Scientist: The surface this binder covers is mostly helical, a patch of leucine, methionine and aromatic side chains with several lysines around it. It belongs to the beta-barrel assembly-enhancing protease of the Rhizobium/Agrobacterium group.

The target sequence, possibly a single domain, is: MIEKLLKMLEDGKDAPLLRFSLAKALMAARQFDDAAQHLREAVHQDPDYSAAWAALGECLMHLGDDDGAIAAWTEGSAVAMKKGDIQAKRQMDVRLRRAQSRRLNNAS

The starting minibinder, 63 residues long, is: SSREELIERFKKVAKSMIEEAKNEEDPEESVFERFMKYVKKHKLSQADAAIFFDILMEVYSEQ

Here is the predicted structure of the unmutated complex.
């Protein structure tokens, strides 16, 4: 699946849903750095893509980038609130607090 | 529950997409194109499309 989604991207079928789907497939294969790159492009193309912000934060946590994860979930939570998706906002706020706590523990 | 009903619906649609695509020249590309068309046609929310894609990948890996 990853190879076919990459080929579709190379063939000019670039869109936020394609980028997001490719990133989800890469995350399932535990290729979090590559997934994060596609998710950054997805949110560049559509800054209101709250699911892409959420997935970006997850990838960055796996990569040990607590600052990046906090930034992604802060933005995703704000987008979710703007769109009235209170459940998505609450889920990202929980993850945001977890990342902030991990950063404090690792800073020592 | 309605979440369980949604998951079962997505599983059925995923199995149908995979079956319909298996005889095509590029089954993987066809499955994903069917997924994108389904998301657009049914105006799935970003959250529901993410759930559906996760289910699609799970069912596909079970082949």
């Amino acid at each position: 699946m990853i190879e076919k989604l990459l080929k579709m991207l190379e063939d000019g079928k670039d869109a936020p849903l394609l980028r997001f789907s490719l990133a989800k497939a890469l995350m399932a294969a535990r290729q979090f750095d590559d997934a994060a790159q596609h998710l950054r492009e997805a949110v560049h193309q559509d800054p209101d893509y709250s699911a892409a912000w959420a997935a970006l934060g997850e990838c960055l946590m796996h990569l040990g980038d607590d600052d990046g994860a906090i930034a992604a979930w802060t933005e995703g939570s704000a987008v979710a609130m703007k769109k009235g998706d209170i459940q998505a906002k609450r889920q990202m706020d929980v993850r945001l607090r977890r990342a902030q706590s991990r950063r404090l523990n690792n800073a020592s | 529950s309605s979440r369980e009903e949604l998951i079962e619906r997505f599983k059925k649609v995923a199995k149908s997409m995979i079956e319909e695509a298996k005889n095509e020249e590029d089954p993987e590309e066809s499955v994903f194109e069917r997924f994108m068309k389904y998301v657009k046609k049914h105006k799935l929310s970003q959250a529901d499309a993410a759930i559906f894609f996760d289910i699609l990948m799970e069912v596909y890996s079970e082949q």

Colleague: The binder meets that surface mainly with its second and third helices. All the structures and binding effects here come from computational prediction, with no laboratory measurement behind them.

Scientist: The binder's loop residue Asp26 forms a salt bridge with target Lys4, its Glu29 pairs with target Lys13 and touches Met8, and its Met57 rests on target Met1. How does binding shift, if at all, with Asp26Asn, Glu29Asp and Met57Val?

Colleague: It is predicted to shift downward, so the starting design remains our reference, the best so far, on which each variant is built. No reliable pose emerges. Removing a charge and shortening two contacting side chains could each contribute.

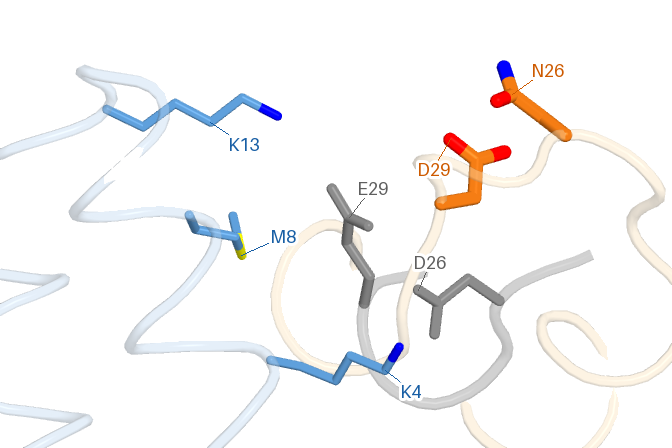
Glu29Asp and Asp26Asn, overlaid on the reference pose near target Lys4, Met8 and Lys13, with old side chains gray, new ones orange and target residues blue. These views use one predicted model apiece and draw its polar contacts as dashes; the text counts only contacts that most of the models share.

Scientist: Besides Glu29, the binder has Phe35 against target Leu17 and Ala50 against target Phe20. Do Glu29Gly, Phe35His and Ala50Pro compromise binding relative to the reference?

Colleague: Yes, they are predicted to, and the reference stands. The binder cannot be placed with confidence. Glycine and proline tend to destabilize helices, and histidine is more polar than phenylalanine, so any of them might be responsible.

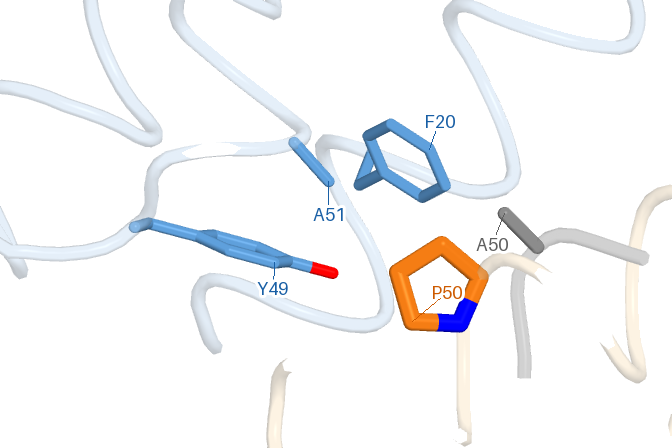
Ala50Pro beside target Phe20, Tyr49 and Ala51.

Scientist: Binder Glu28 touches target Met1 and Lys4 and hydrogen-bonds to the Met1 backbone, while binder Met36 grazes target Met8 and Leu17. Does a variant with Glu28Lys, Glu29Asp and Met36Ile bind more tightly?

Colleague: No, predicted binding is weaker, and we keep the reference. There is no dependable pose to inspect, though a new lysine near target Lys4 could be repelled.

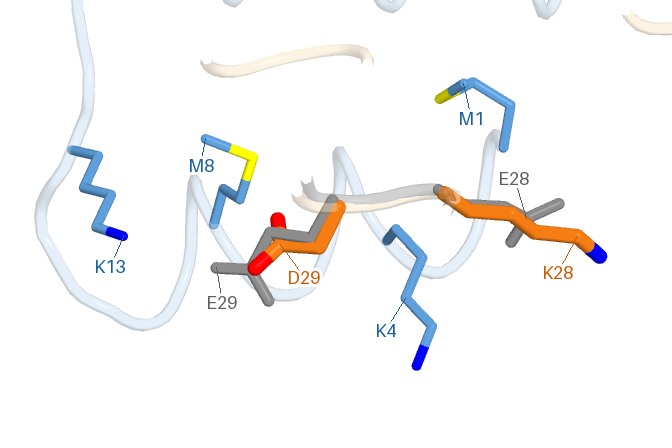
Glu28Lys and Glu29Asp, overlaid on the reference pose near target Met1, Lys4, Met8 and Lys13.

Scientist: Back to binder Met57, in the third helix against target Met1. Is Met57Arg alone likely to strengthen binding?

Colleague: Yes, the prediction favors it, and it becomes the reference. Arg57 lies against target Ala25. Elsewhere, binder Phe53 and Tyr60 gain contact with target Met1, and binder Glu29 with target Lys4. No new salt bridge appears, so the benefit may come from arginine's long side chain and the adjusted packing around it.

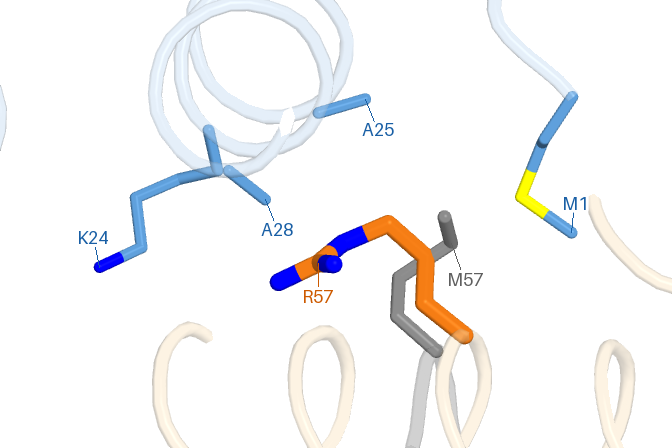
Met57Arg with target Met1, Lys24, Ala25 and Ala28.

Scientist: Binder Met36, in the second helix, now rests on target Leu17, while Ala49 in the third has no steady contact. Which way does binding move, if at all, with Met36Phe and Ala49Val?

Colleague: Upward in the prediction, and both are carried forward. Phe36 reaches target Met8, Leu17 and Leu18, and Val49 brushes target Leu17 and Phe20. Binder Phe32 trades target Leu18 and Ser21 for Met1 and Lys4, binder Phe35 leaves Leu17, and binder Glu29 nears the like-charged target Asp11. The new ring plausibly fills the hydrophobic patch better, but its effect cannot be separated from the valine's.

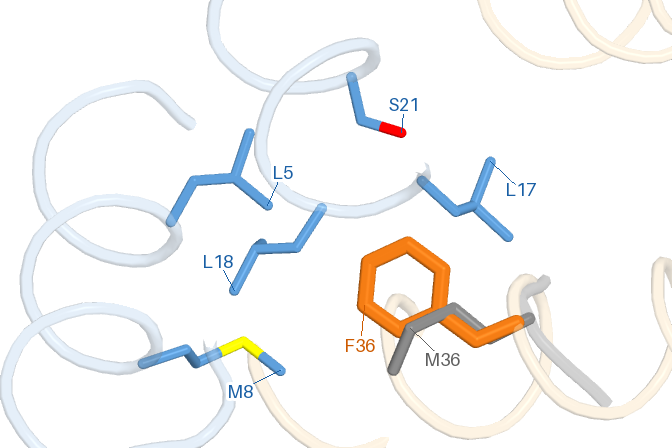
Met36Phe with target Leu5, Met8, Leu17, Leu18 and Ser21.

Scientist: Binder Phe32 now covers target Met1, Lys4, Leu5 and Met8, whereas binder Ser2 and Ala47 have no lasting contacts. Do Ser2Pro, Phe32Leu and Ala47Gly compromise binding?

Colleague: No, they are a predicted improvement and give the new reference. Leu32 keeps the same partners, and Pro2 and Gly47 make no steady contact. Binder Phe36 adds target Leu5 and Ser21, while Arg57 loses a contact with target Ala28. Perhaps the smaller leucine lets Phe36 settle in, although the other mutations may matter too.

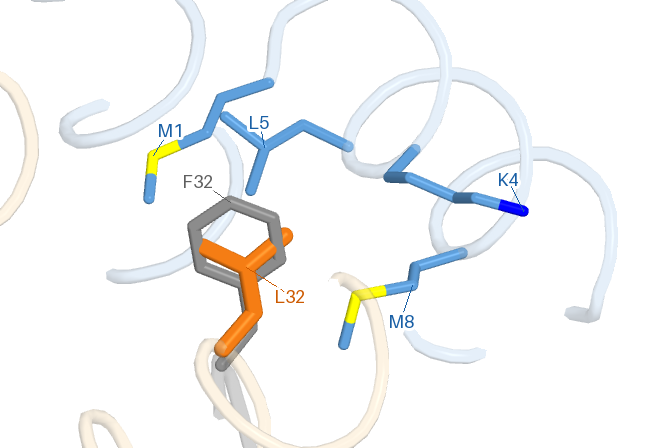
Phe32Leu with target Met1, Lys4, Leu5 and Met8.

Scientist: With Phe36 spanning that patch, binder Gln46 touches target Tyr49 and hydrogen-bonds to Ser50 and Ala51, and binder Arg57 meets target Met1 and Ala25. Does a variant with Phe36Trp, Gln46Leu and Arg57Leu bind more tightly?

Colleague: No, computed binding is far weaker, so the reference holds. No trustworthy pose results. Tryptophan may be too bulky for the patch, and leucine cannot make glutamine's side-chain hydrogen bonds or match arginine's reach.

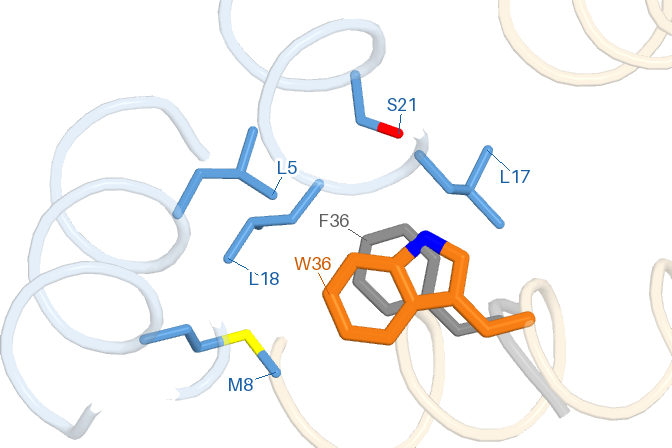
Phe36Trp with target Leu5, Met8, Leu17, Leu18 and Ser21.

Scientist: Binder Glu29 pairs with target Lys7 and Lys13 and touches Met8, but sits near Asp11. Is Glu29Arg, together with Phe36Leu on the hydrophobic patch, likely to strengthen binding?

Colleague: No, the pair is predicted to be about neutral and is not kept. Arg29 retains target Met8 and forms a salt bridge with Asp11, while Leu36 holds only target Leu17. Binder Val49 gains target Phe20, but binder Glu33 loses its bridge to Lys13 and binder Leu56 leaves Met1. The gains and losses may cancel.

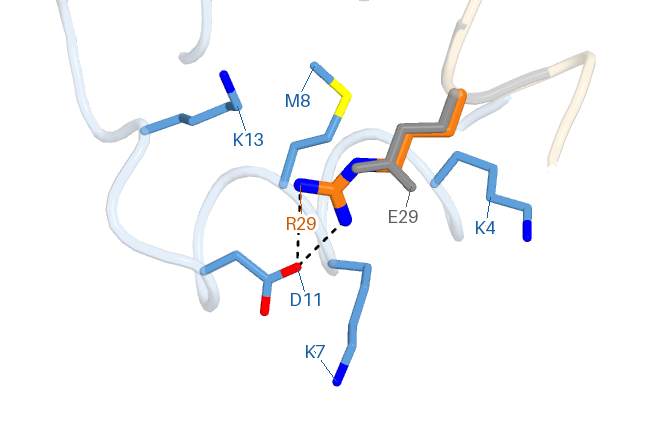
Glu29Arg with target Lys4, Lys7, Met8, Asp11 and Lys13.

Scientist: Binder Lys40 has no steady partner, Gln46 hydrogen-bonds to target Ser50 and Ala51, and Leu56 touches target Met1. How does binding respond to Lys40Glu, Gln46Ser and Leu56Phe?

Colleague: Modelled binding shifts upward, making this the reference. Ser46 sits against target Tyr49 and Ala51, keeping the hydrogen bond to the Ala51 backbone. Phe56 stays on target Met1, and Glu40 has no steady partner either. Binder Val49 gains target Phe20, while binder Glu28 loses its packing against Met1. A compact serine and a broader ring might fit more closely, but neither is tested alone.

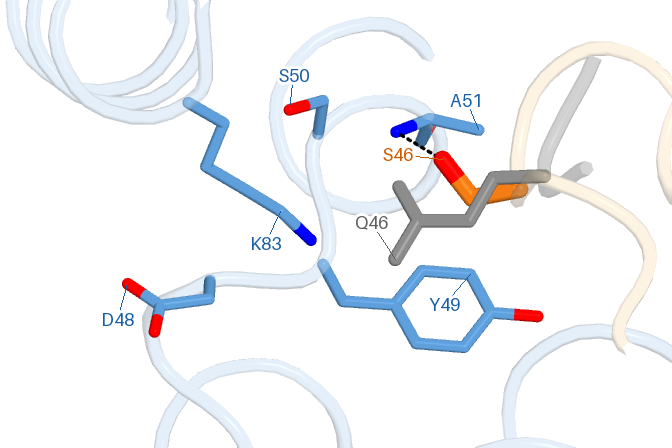
Gln46Ser with target Asp48, Tyr49, Ser50, Ala51 and Lys83.

Scientist: Ser16, in the binder's first helix, and His42, in its second, make no consistent target contact. Do Ser16Glu and His42Asn compromise binding?

Colleague: No, the variant roughly matches the reference in the prediction and is set aside. Binder Ser46 gains a hydrogen bond to target Ser50, but neither new side chain engages the target, which probably explains the lack of effect.

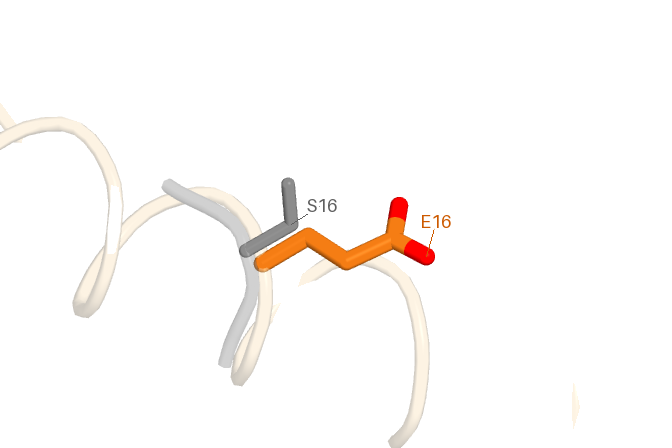
Ser16Glu, with no target residue near enough to draw.

Scientist: Binder Leu32 lies on target Met1, Lys4, Leu5 and Met8, Val39 on target Leu17, and Arg57 on target Met1 and Ala25. Is binding tighter with Leu32Glu, Val39Glu and Arg57Pro?

Colleague: No, it is predicted to be far weaker, and the reference is unchanged. The binder has no convincing placement. Burying charges against hydrophobic side chains is probably costly, and proline may disrupt the third helix.

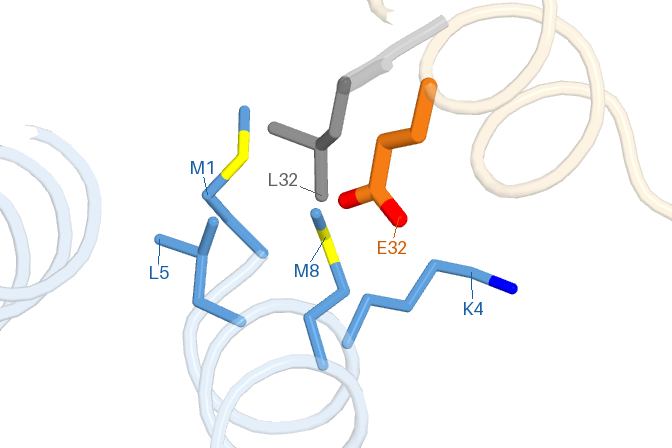
Leu32Glu with target Met1, Lys4, Leu5 and Met8.

Scientist: Binder Phe53 shares target Met1 with Leu32 and also covers target Ser21, Lys24 and Ala25. Are Leu32Gly and Phe53Asn likely to strengthen binding?

Colleague: No, they are expected to weaken it, and neither is kept. The binder adopts a different pose, with Gly32 skimming target Leu17 and Ser21, and Asn53 meeting target Ala15 and Pro16 and hydrogen-bonding to the Leu17 backbone. That suggests one or both hydrophobic side chains help set the binder's orientation.

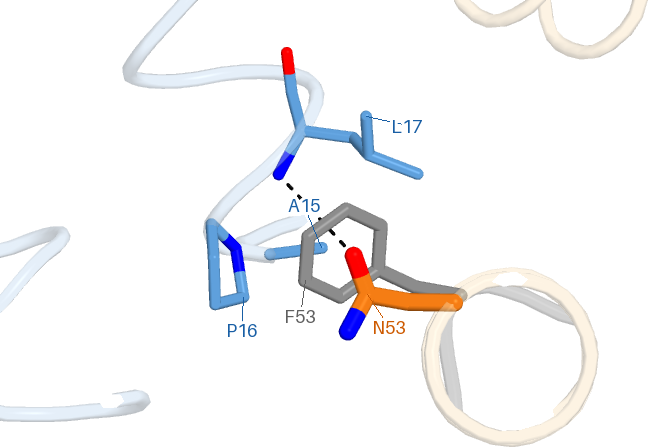
Phe53Asn near target Ala15, Pro16 and Leu17, with the reference overlaid on the variant's pose.

Scientist: Binder Glu29 currently touches target Lys4 and Met8, pairs with Lys13 and lies near Asp11. Does binding shift with Glu29Leu alone?

Colleague: It shows no real predicted shift, so Glu29 stays. Leu29 keeps contact with target Met8, and binder Val49 gains target Leu17. The salt bridge seems dispensable, perhaps because removing the charge also relieves repulsion from Asp11.

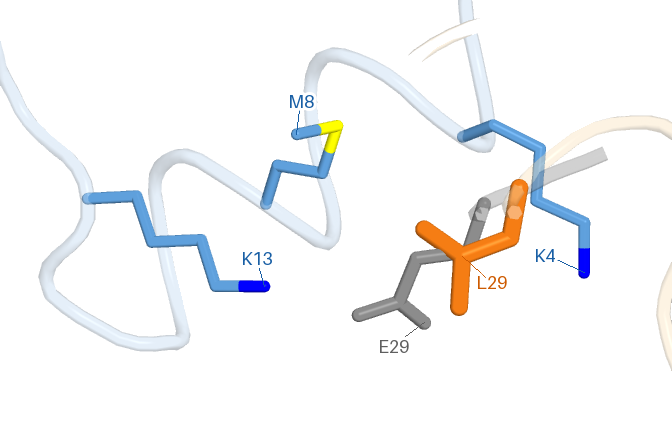
Glu29Leu with target Lys4, Met8 and Lys13.

Scientist: Binder Phe36 covers the hydrophobic patch, Gly47 just grazes target Ala51, and Asp54 forms a salt bridge with target Lys24. Do Phe36Thr, Gly47Met and Asp54Phe compromise binding?

Colleague: Yes, severely in the prediction, so we retain the reference. Without a reliable pose the cause is uncertain. Small, polar threonine may leave the patch uncovered, methionine may crowd target Ala51, and phenylalanine cannot keep the salt bridge.

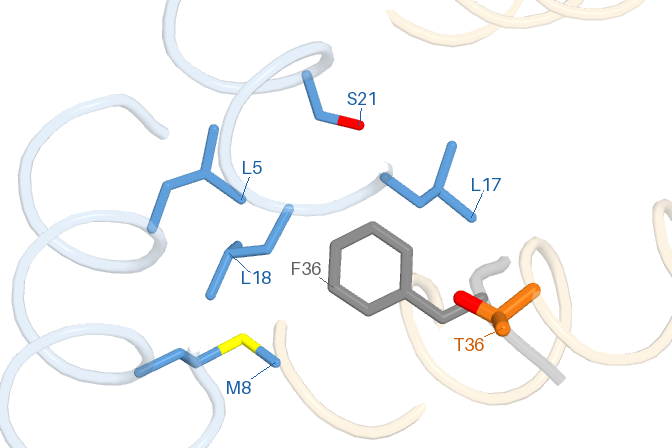
Phe36Thr with target Leu5, Met8, Leu17, Leu18 and Ser21.

Scientist: Binder Glu29 and Leu32 both touch target Lys4 and Met8. Does a variant with Glu29Lys and Leu32Arg bind more tightly than the reference?

Colleague: No, modelled binding is far weaker, and both are dropped. No dependable pose emerges. Position 29 tolerates leucine, and arginine alongside Phe36Leu, so I suspect mainly Arg32, which would put a charge on hydrophobic residues. Both new charges could also repel the target's lysines.

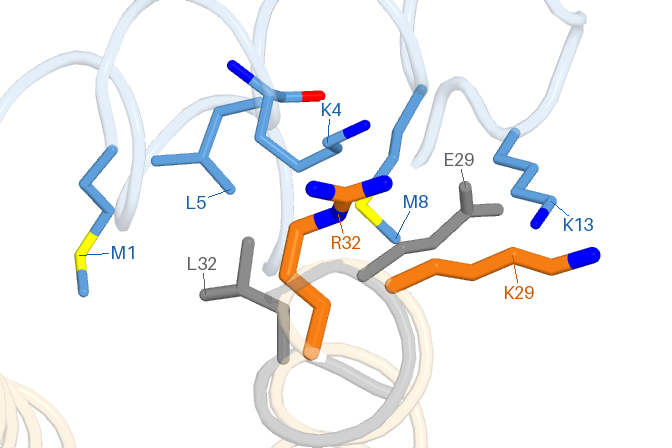
Leu32Arg and Glu29Lys, overlaid on the reference pose near target Met1, Lys4, Leu5, Met8 and Lys13.

Scientist: Val31, in the binder's second helix, and Ile55, in its third, have no stable target contacts. Are Val31Ala and Ile55Val likely to strengthen binding?

Colleague: Yes, by the prediction, and this becomes the reference. Neither smaller residue engages the target, so the contacts do not explain the gain.

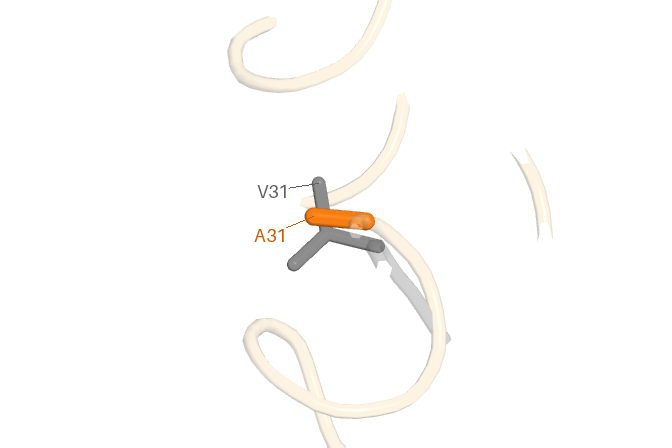
Val31Ala, with no target residue close enough to show.

Scientist: Which design is best overall?

Colleague: That last variant, predicted to bind far better than the start, with a confidently modelled interface. It carries Ser2Pro, Val31Ala, Phe32Leu, Met36Phe, Lys40Glu, Gln46Ser, Ala47Gly, Ala49Val, Ile55Val, Leu56Phe and Met57Arg.

Its sequence is: SPREELIERFKKVAKSMIEEAKNEEDPEESALERFFKYVEKHKLSSGDVAIFFDVFREVYSEQ

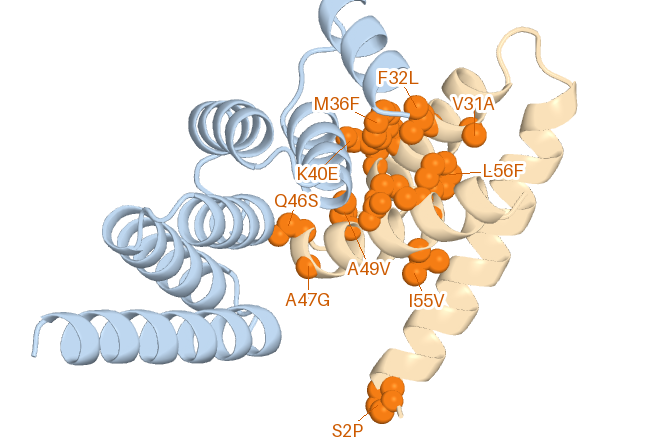
The final complex, with the target pale blue, the binder pale orange and side chains that differ from the start as orange spheres.

Scientist: So what does this target want from a binder?

Colleague: The predictions favor a hydrophobic face on the second helix: Leu32 against target Met1, Leu5 and Met8, Phe36 across the patch around target Leu17 and Leu18, and Val39 on Leu17. On the third helix, they favor small Val49 and Ala50 against target Phe20, aromatic Phe53, Phe56 and Tyr60 around target Met1, and the long Arg57 reaching target Ala25. Only Met57Arg shows its benefit in isolation.

Polar contacts complete the modelled interface. Binder Ser46 hydrogen-bonds to target Ser50 and Ala51, and binder Glu28 to the Met1 backbone. Binder Asp26, Glu33 and Asp54 pair with target Lys4, Lys13 and Lys24 respectively, while position 29 is more forgiving.

The predictions disfavor variants with charge or glycine at binder position 32, tryptophan or threonine at 36, asparagine at 53, or proline within the third helix. Each of those comes with other mutations, so treat them as cautions whose individual costs remain unknown.